Student: The target is a bacterial polymerase beta nucleotidyltransferase domain-containing protein: MKGSQAKILEKSRPQTSVLDYSREELVALLREKLAAHPDVVQAFLHGSVAGGRAGAWSDLDLIIVARTAEPFIERARAFFNILEIGIPADILVYTPDEFAAMRALTTGFWKGFRENHIQLV

The starting binder is a nanobody, numbered sequentially along its chain: QVQLQESGGGLVQAGGSLRLSCAASGRTFDIYIMGWFRQAPGKEREFVAAVNLIRGTTYYADSVKGRFTISRDNAKNTVFLQMNSLKPEDTAVYYCAGTLPFERRFTASDFAYWGKGTQVTVSS

Predicted starting complex, target first:
């Protein structure tokens, strides 16, 4: 086997990584965490994990559709039980009306979402 | 229907400071990252700084690291760029920009919303 002489500069991966799980295991964990939230109407995993391109340092990219009166920027705090999985998450929370309007947009983000996501709820 | 409004530009001598503000109004749930680009005459628009509005992570172009600081006021949907130790090469129109999160680095094509720009002029 070809040995590497690469210099060891820092940690090669986080303590808990998306790579510690199969996608099926991650989906099951995420569904379990989301079950605590009866106001959730839909939820999706997207981004590199959903697309099969995740690395050791990848975040969980989540879109949650829920009934809420909170301002957009404050909504994610309600879902921080998801962080108990030990993997950083980018959590976007939309109302049903907001999501309906947003998913039709042609920007790169929403195009990417339409091409690659896994429905969780 | 997101509107971004810059303020705080002006004329300043080299070595001086300015603070730019950008207020977001309208439906701001399309904005997860806010930041600044600048464009000098005859040059392409270039990235300056950005902040992730939820996680608080900040990003800076190498040319401004240590001199510029980006910050935010969550209650007012406002982002600030504190520009210290200004140099003549910082002279440009500064644009506020906003977008949803993405994995790619900060190019102008990745930002969905733009302000009209504010002139910053640094004289010798």
């Amino acid at each position: 086997m070809k040995g590497s002489q690469a210099k060891i500069l820092e940690k090669s991966r986080p303590q808990t990584s998306v790579l510690d799980y199969s996608r099926e295991e991650l989906v099951a964990l995420l569904r379990e965490k989301l079950a605590a939230h009866p106001d959730v109407v839909q939820a999706f995993l997207h981004g590199s994990v959903a697309g099969g391109r995740a690395g050791a340092w990848s975040d969980l990219d989540l879109i949650i559709v829920a009934r809420t009166a909170e301002p957009f920027i404050e909504r994610a705090r309600a879902f921080f039980n998801i962080l108990e999985i030990g993997i950083p998450a980018d959590i976007l929370v939309y109302t049903p009306d907001e999501f309906a309007a947003m998913r039709a947009l042609t920007t790169g983000f929403w195009k990417g979402f339409r091409e690659n996501h896994i429905q969780l709820v | 229907q997101v509107q971004l409004q810059e303020s705080g530009g002006g004329l300043v001598q080299a070595g001086g400071s300015l603070r730019l503000s950008c207020a977001a109004s309208g439906r701001t749930f399309d904005i997860y990252i806010m930041g600044w680009f600048r464009q000098a005459p005859g040059k392409e628009r270039e990235f300056v700084a950005a902040v992730n509005l939820i996680r608080g992570t900040t990003y800076y172009a190498d040319s401004v690291k240590g001199r510029f600081t980006i910050s935010r006021d969550n209650a007012k949907n406002t982002v600030f760029l504190q520009m210290n130790s200004l140099k003549p090469e910082d002279t440009a129109v500064y644009y506020c920009a906003g977008t949803l999160p993405f994995e790619r680095r900060f190019t102008a094509s990745d930002f969905a919303y733009w302000g009209k720009g504010t002139q910053v002029t640094v004289s010798s």

Where is the site?

Tutor: It spans the target's strand residues Ala89 to Leu92 and Tyr94, helix residues including Phe72, Ile73, Glu98, Met102, Phe109 and Trp110, and loop residues such as Asp59 and Leu105. All structures and binding changes here are computed, not measured. The starting nanobody has no reliable pose, so its contacts are unknown.

Student: How does I31V, in CDR1, affect affinity?

Tutor: No discernible effect is predicted. Val31 only grazes the target's Phe72, and the starting design remains the incumbent, our best so far.

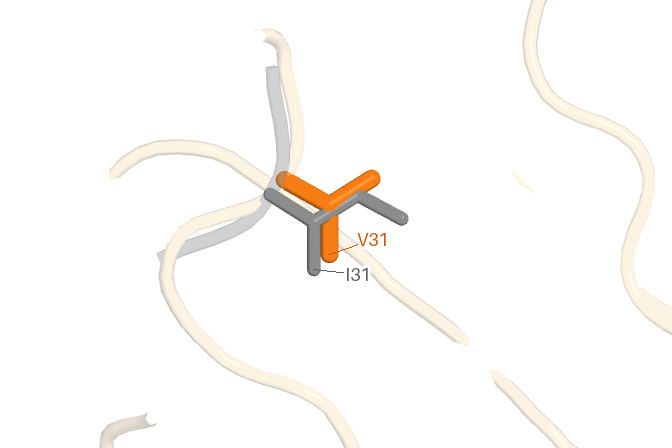
I31V, with no target residue near enough to draw; close-ups show old side chains gray, new ones orange and target residues blue. Only one of the repeated predictions is pictured each time, with dashes for its possible hydrogen bonds; some don't hold up in repeat predictions, and the text doesn't count them.

Student: Does Y32W, also in CDR1, undermine the incumbent?

Tutor: Yes, predicted binding falls. The mutant has no dependable pose to explain why.

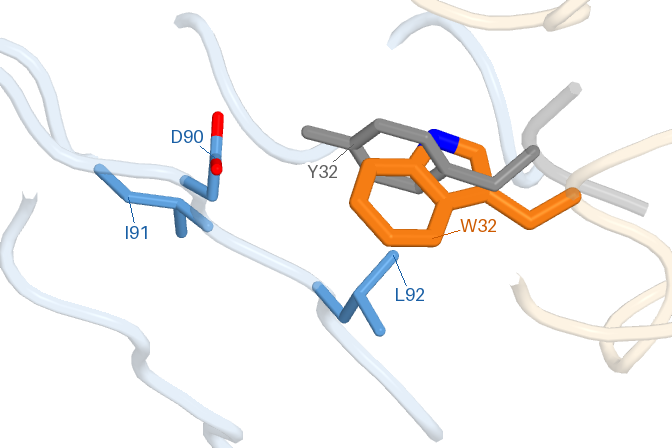
Y32W with target Asp90, Ile91 and Leu92.

Student: Y32H+E103F adds a CDR3 swap. Is binding increased, decreased or unchanged?

Tutor: Decreased, in the prediction. The pose stays uncertain, and neither swap can be singled out.

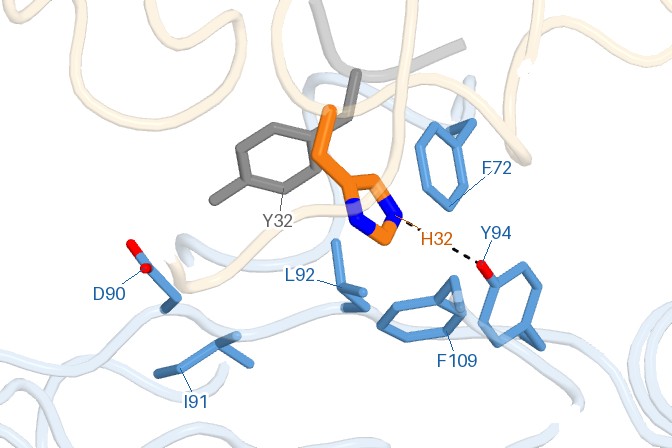
Y32H with target Phe72, Asp90, Leu92 and Tyr94.

Student: Briefly: R27E+Y32F, both in CDR1, and binding?

Tutor: The pair is predicted to impair it, again without a settled pose. No aromatic replacement for the binder's Tyr32 has come out ahead.

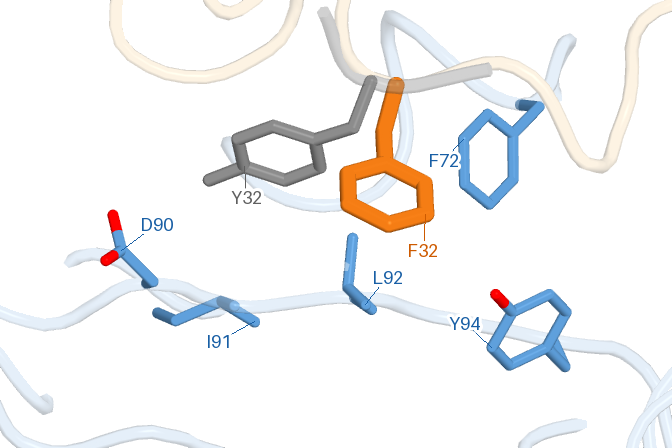
Y32F with target Phe72, Asp90, Leu92 and Tyr94.

Student: What does I31L+L100P, spanning CDR1 and CDR3, do to affinity?

Tutor: Computed affinity decreases. Proline restricts a loop's backbone, but with two swaps and no trustworthy pose, the cause is open.

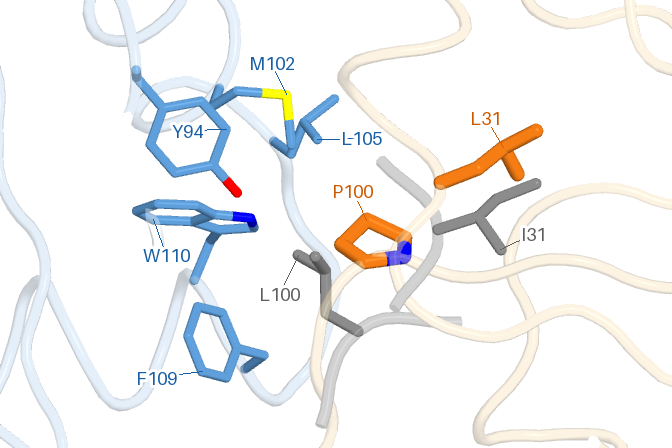
I31L+L100P with target Tyr94, Met102, Phe109 and Trp110.

Student: Does P101R, in CDR3, set the incumbent back?

Tutor: No, it improves predicted binding and becomes the incumbent. Arg101 makes no consistent target contact, so its contacts don't explain the gain.

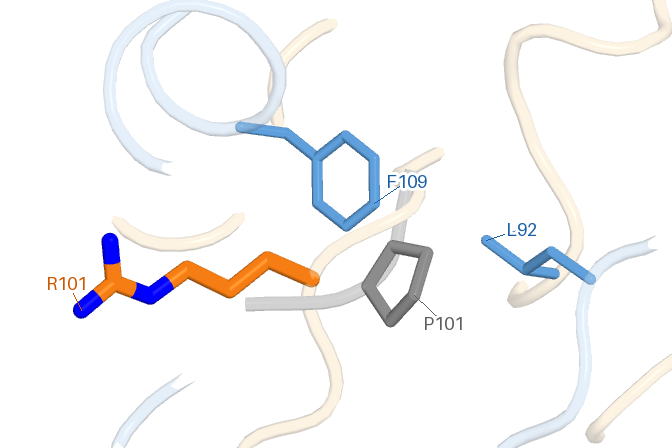
P101R with target Leu92 and Phe109.

Student: In this incumbent, CDR2's Arg55 forms a salt bridge with target Asp90. How would you classify R55F?

Tutor: As a large predicted decrease, with no reliable pose left. Phenylalanine cannot pair with a carboxylate, which suggests the bridge anchors the binder.

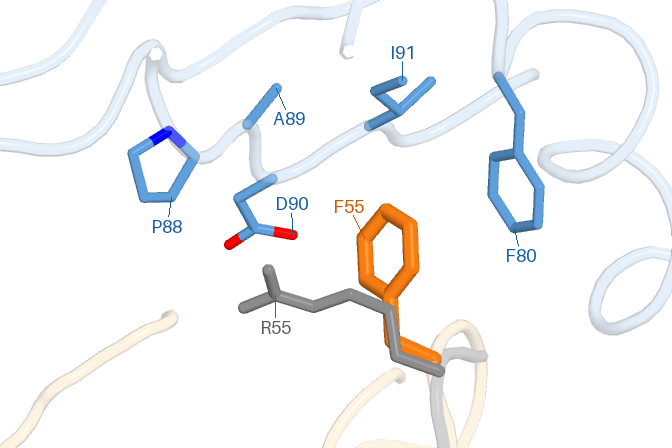
R55F with target Phe80, Pro88 and Asp90.

Student: CDR1's Phe29 packs against target Phe72, Tyr94, Glu98 and Met102, with a backbone hydrogen bond to Tyr94. Its neighbor Tyr32 hydrogen-bonds to target Asp90 and lies against Asp90 and Leu92. F29L+Y32V and binding?

Tutor: The pair improves it in the model and is carried forward. Leu29 keeps those contacts except the Tyr94 packing. Val32 gives up tyrosine's partners for target Phe72, and the binder's Leu100 now reaches Leu92. Smaller hydrophobic side chains may let the loops sit closer, though neither swap is tested alone.

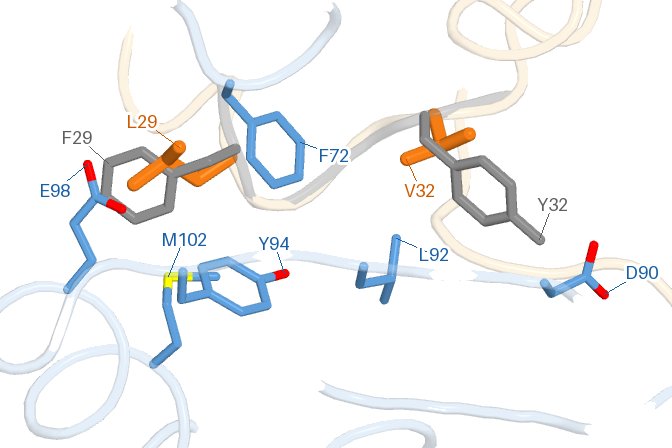
F29L+Y32V with target Phe72, Asp90, Leu92, Tyr94, Glu98 and Met102.

Student: CDR1's Thr28 brushes target Phe72, and CDR2's Ile54 rests on target Ile73. Evaluate T28F+I54L.

Tutor: Predicted affinity decreases. Both new residues keep those contacts, but the binder's Arg27 loses target Leu105, and its Asp30 loses Met102. The pair may nudge CDR1 out of place.

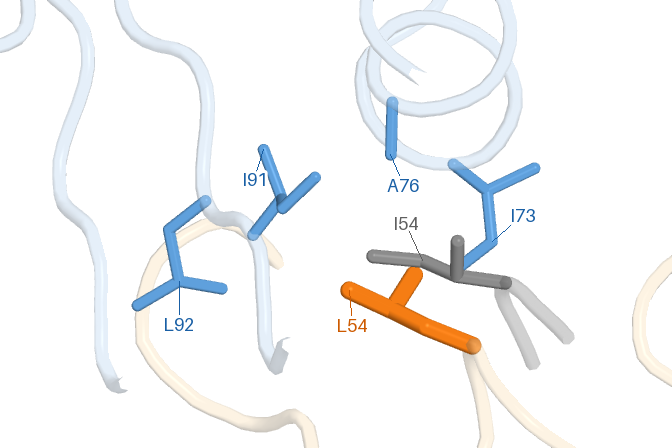
I54L with target Ile73, Ala76, Ile91 and Leu92.

Student: The incumbent's Arg27 lies against target Met102 and Leu105, while its Asp30 touches Met102 and hydrogen-bonds to Trp110. Does R27T+D30F undermine that?

Tutor: Yes, modelled binding weakens. Thr27 has no lasting contact, and the pose shifts. Phe30 meets target Phe72, Tyr94, Glu98 and Met102, while the binder's Leu29 loses Phe72, Glu98 and its bond to Tyr94. The binder's Phe102 gains target Ile91 and Leu92, but that evidently doesn't compensate. The new ring may be displacing Leu29.

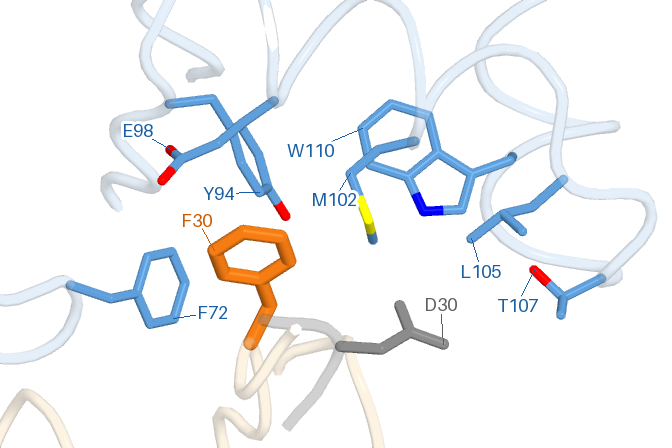
D30F with target Phe72, Tyr94, Glu98, Met102 and Trp110.

Student: CDR3's Glu103 has no regular partner on the target. Classify E103D.

Tutor: Essentially unchanged, by prediction, so the incumbent stays. Asp103 keeps the charge and likewise finds no partner.

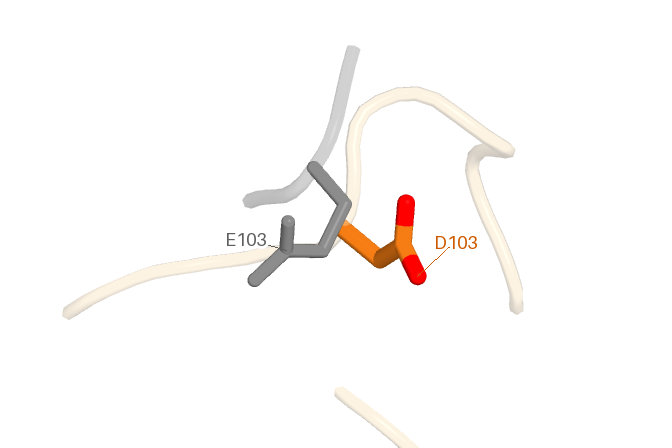
E103D, with no target residue near enough to draw.

Student: The binder's Asp30 bonds to target Trp110, and its Arg55 pairs with Asp90. D30Y+R55V and binding?

Tutor: The pair is expected to impair it severely, and the pose becomes unreliable. Losing the salt bridge could suffice, judging by R55F, so tyrosine's share is unknown.

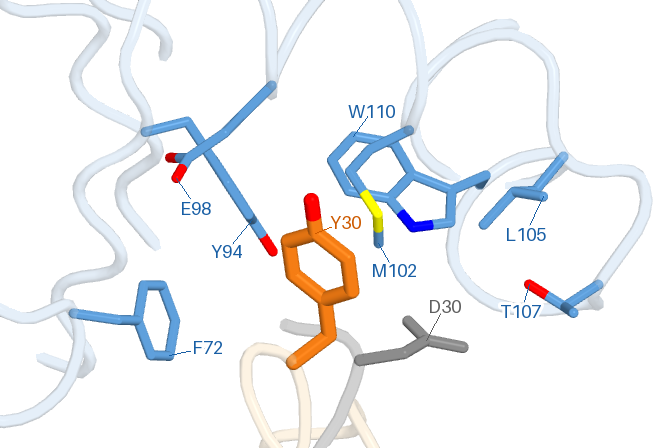
D30Y with target Phe72, Tyr94, Met102 and Trp110.

Student: CDR2's Leu53 and Ile54 both sit against target Ile73. What is the effect of L53V+I54F?

Tutor: Predicted affinity drops sharply, leaving no credible pose. Both remain hydrophobic, so this patch may demand particular shapes.

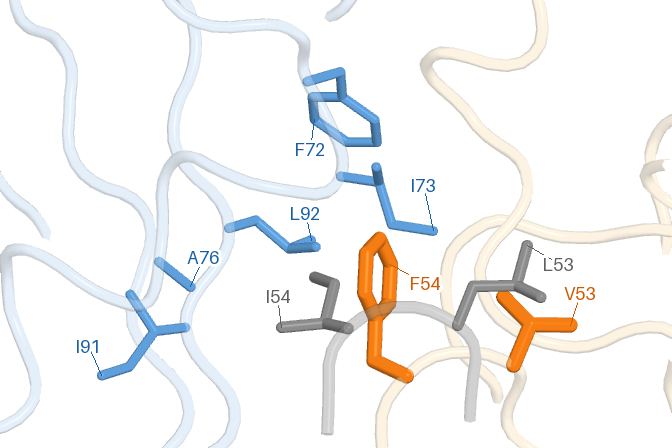
L53V+I54F with target Phe72, Ile73, Ala76 and Leu92.

Student: In CDR3, Arg101 just skims target Phe109, and Phe102 has no stable contact. Does R101P+F102A undermine the incumbent?

Tutor: No, it builds on it with a large predicted gain and takes its place. The restored Pro101 packs against target Asp90 and Leu92, while Ala102 makes no steady contact. Arginine scored better earlier, so proline's value may depend on the changed CDR1 or the smaller neighbor. No mutant separates these possibilities.

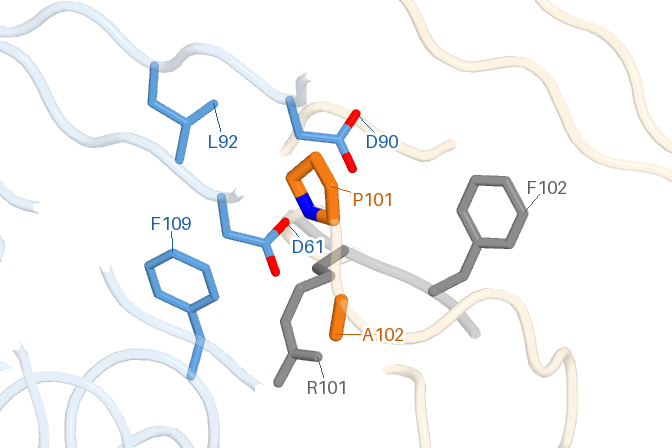
R101P+F102A with target Asp61, Asp90, Leu92 and Phe109.

Student: The binder's Leu29 contacts target Phe72, Glu98 and Met102 and bonds to Tyr94, while its Pro101 covers Asp90 and Leu92. Classify L29P+P101T.

Tutor: Greatly decreased in the prediction, with no dependable pose. Proline lacks a backbone NH, which could cost the Tyr94 bond, and threonine may pack less well. Either could be responsible.

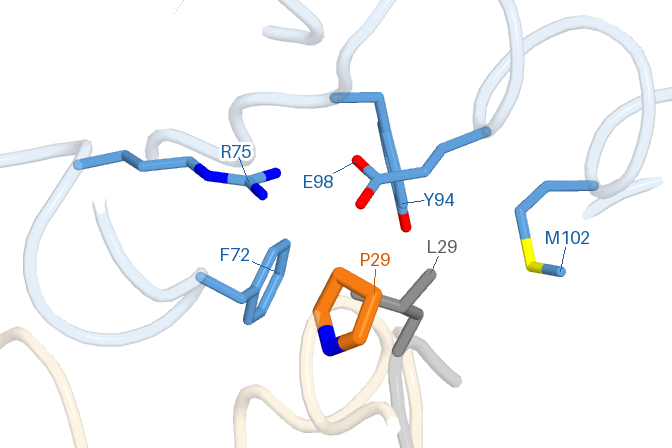
L29P with target Phe72, Tyr94, Glu98 and Met102.

Student: The binder's Arg55 now bridges target Asp59 and Asp90, and its Pro101 lies on Asp90 and Leu92. R55L+P101R and binding?

Tutor: Heavily impaired, as computed, and the pose is uncertain. Leucine cannot form those bridges, consistent with the other Arg55 mutants, though losing proline's packing may contribute.

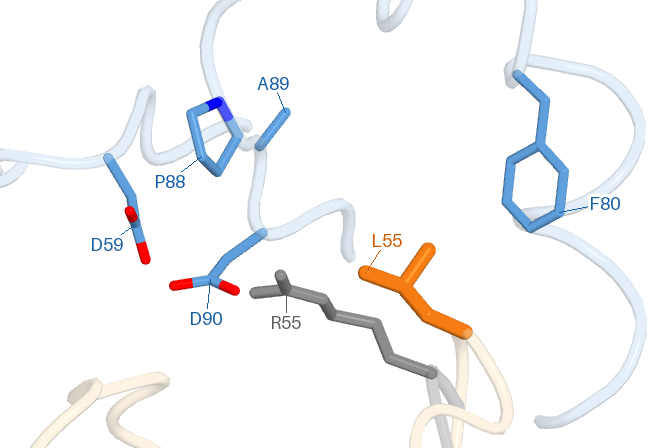
R55L with target Asp59, Phe80, Pro88 and Asp90.

Student: The binder's Leu53 and Ile54 still rest on target Ile73. Evaluate L53F+I54E.

Tutor: Predicted affinity falls steeply, and no convincing pose remains. A bulkier ring and a charge probably suit this hydrophobic patch poorly, but their effects aren't separated.

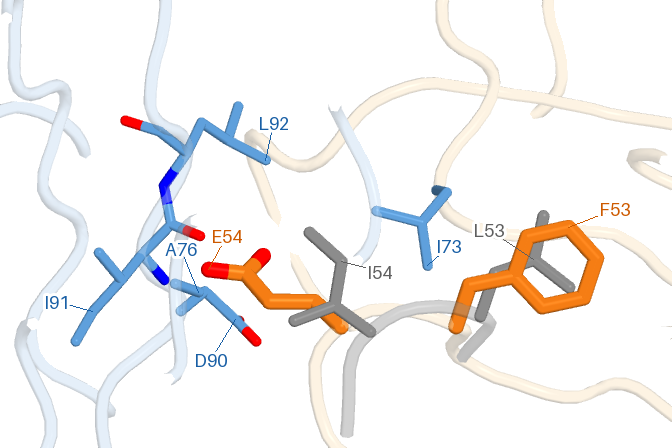
L53F+I54E laid onto the incumbent's pose, with target Ile73, Ala76, Asp90 and Leu92.

Student: Which design is best overall?

Tutor: The one carrying F29L+Y32V+F102A, with position 101 back at proline. It has a confidently modelled interface and far better predicted binding than the start: QVQLQESGGGLVQAGGSLRLSCAASGRTLDIVIMGWFRQAPGKEREFVAAVNLIRGTTYYADSVKGRFTISRDNAKNTVFLQMNSLKPEDTAVYYCAGTLPAERRFTASDFAYWGKGTQVTVSS

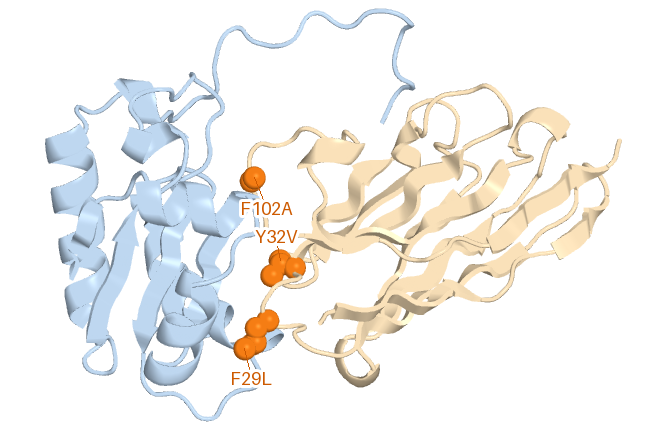
The final complex, target pale blue and binder pale orange, with side chains that differ from the start as orange spheres.

Student: So what does this target want from a binder?

Tutor: The predictions favor compact hydrophobic side chains around a charged anchor. In CDR2, that means Arg55 pairing with target Asp59 and Asp90, and Leu53 and Ile54 fitting against Ile73.

In CDR1, they favor Leu29 and Val32 against target Phe72, with Leu29's backbone bonded to Tyr94. The binder's Asp30 hydrogen-bonds to target Trp110 and, like Arg27, touches Met102.

In CDR3, Leu100 covers target Leu92, Phe109 and Trp110, and Pro101 meets Asp90 and Leu92, with a small residue at 102. The binder's Glu103 now hydrogen-bonds to target Ser48, and its Ala112 touches Thr107, though neither contact's importance is tested.

The clearest thing to avoid is losing Arg55's charge. The predictions also disfavor tryptophan at binder position 32 and, on evidence from paired swaps only, reshaping 53 and 54, aromatics at 30, and proline at 29 or 100.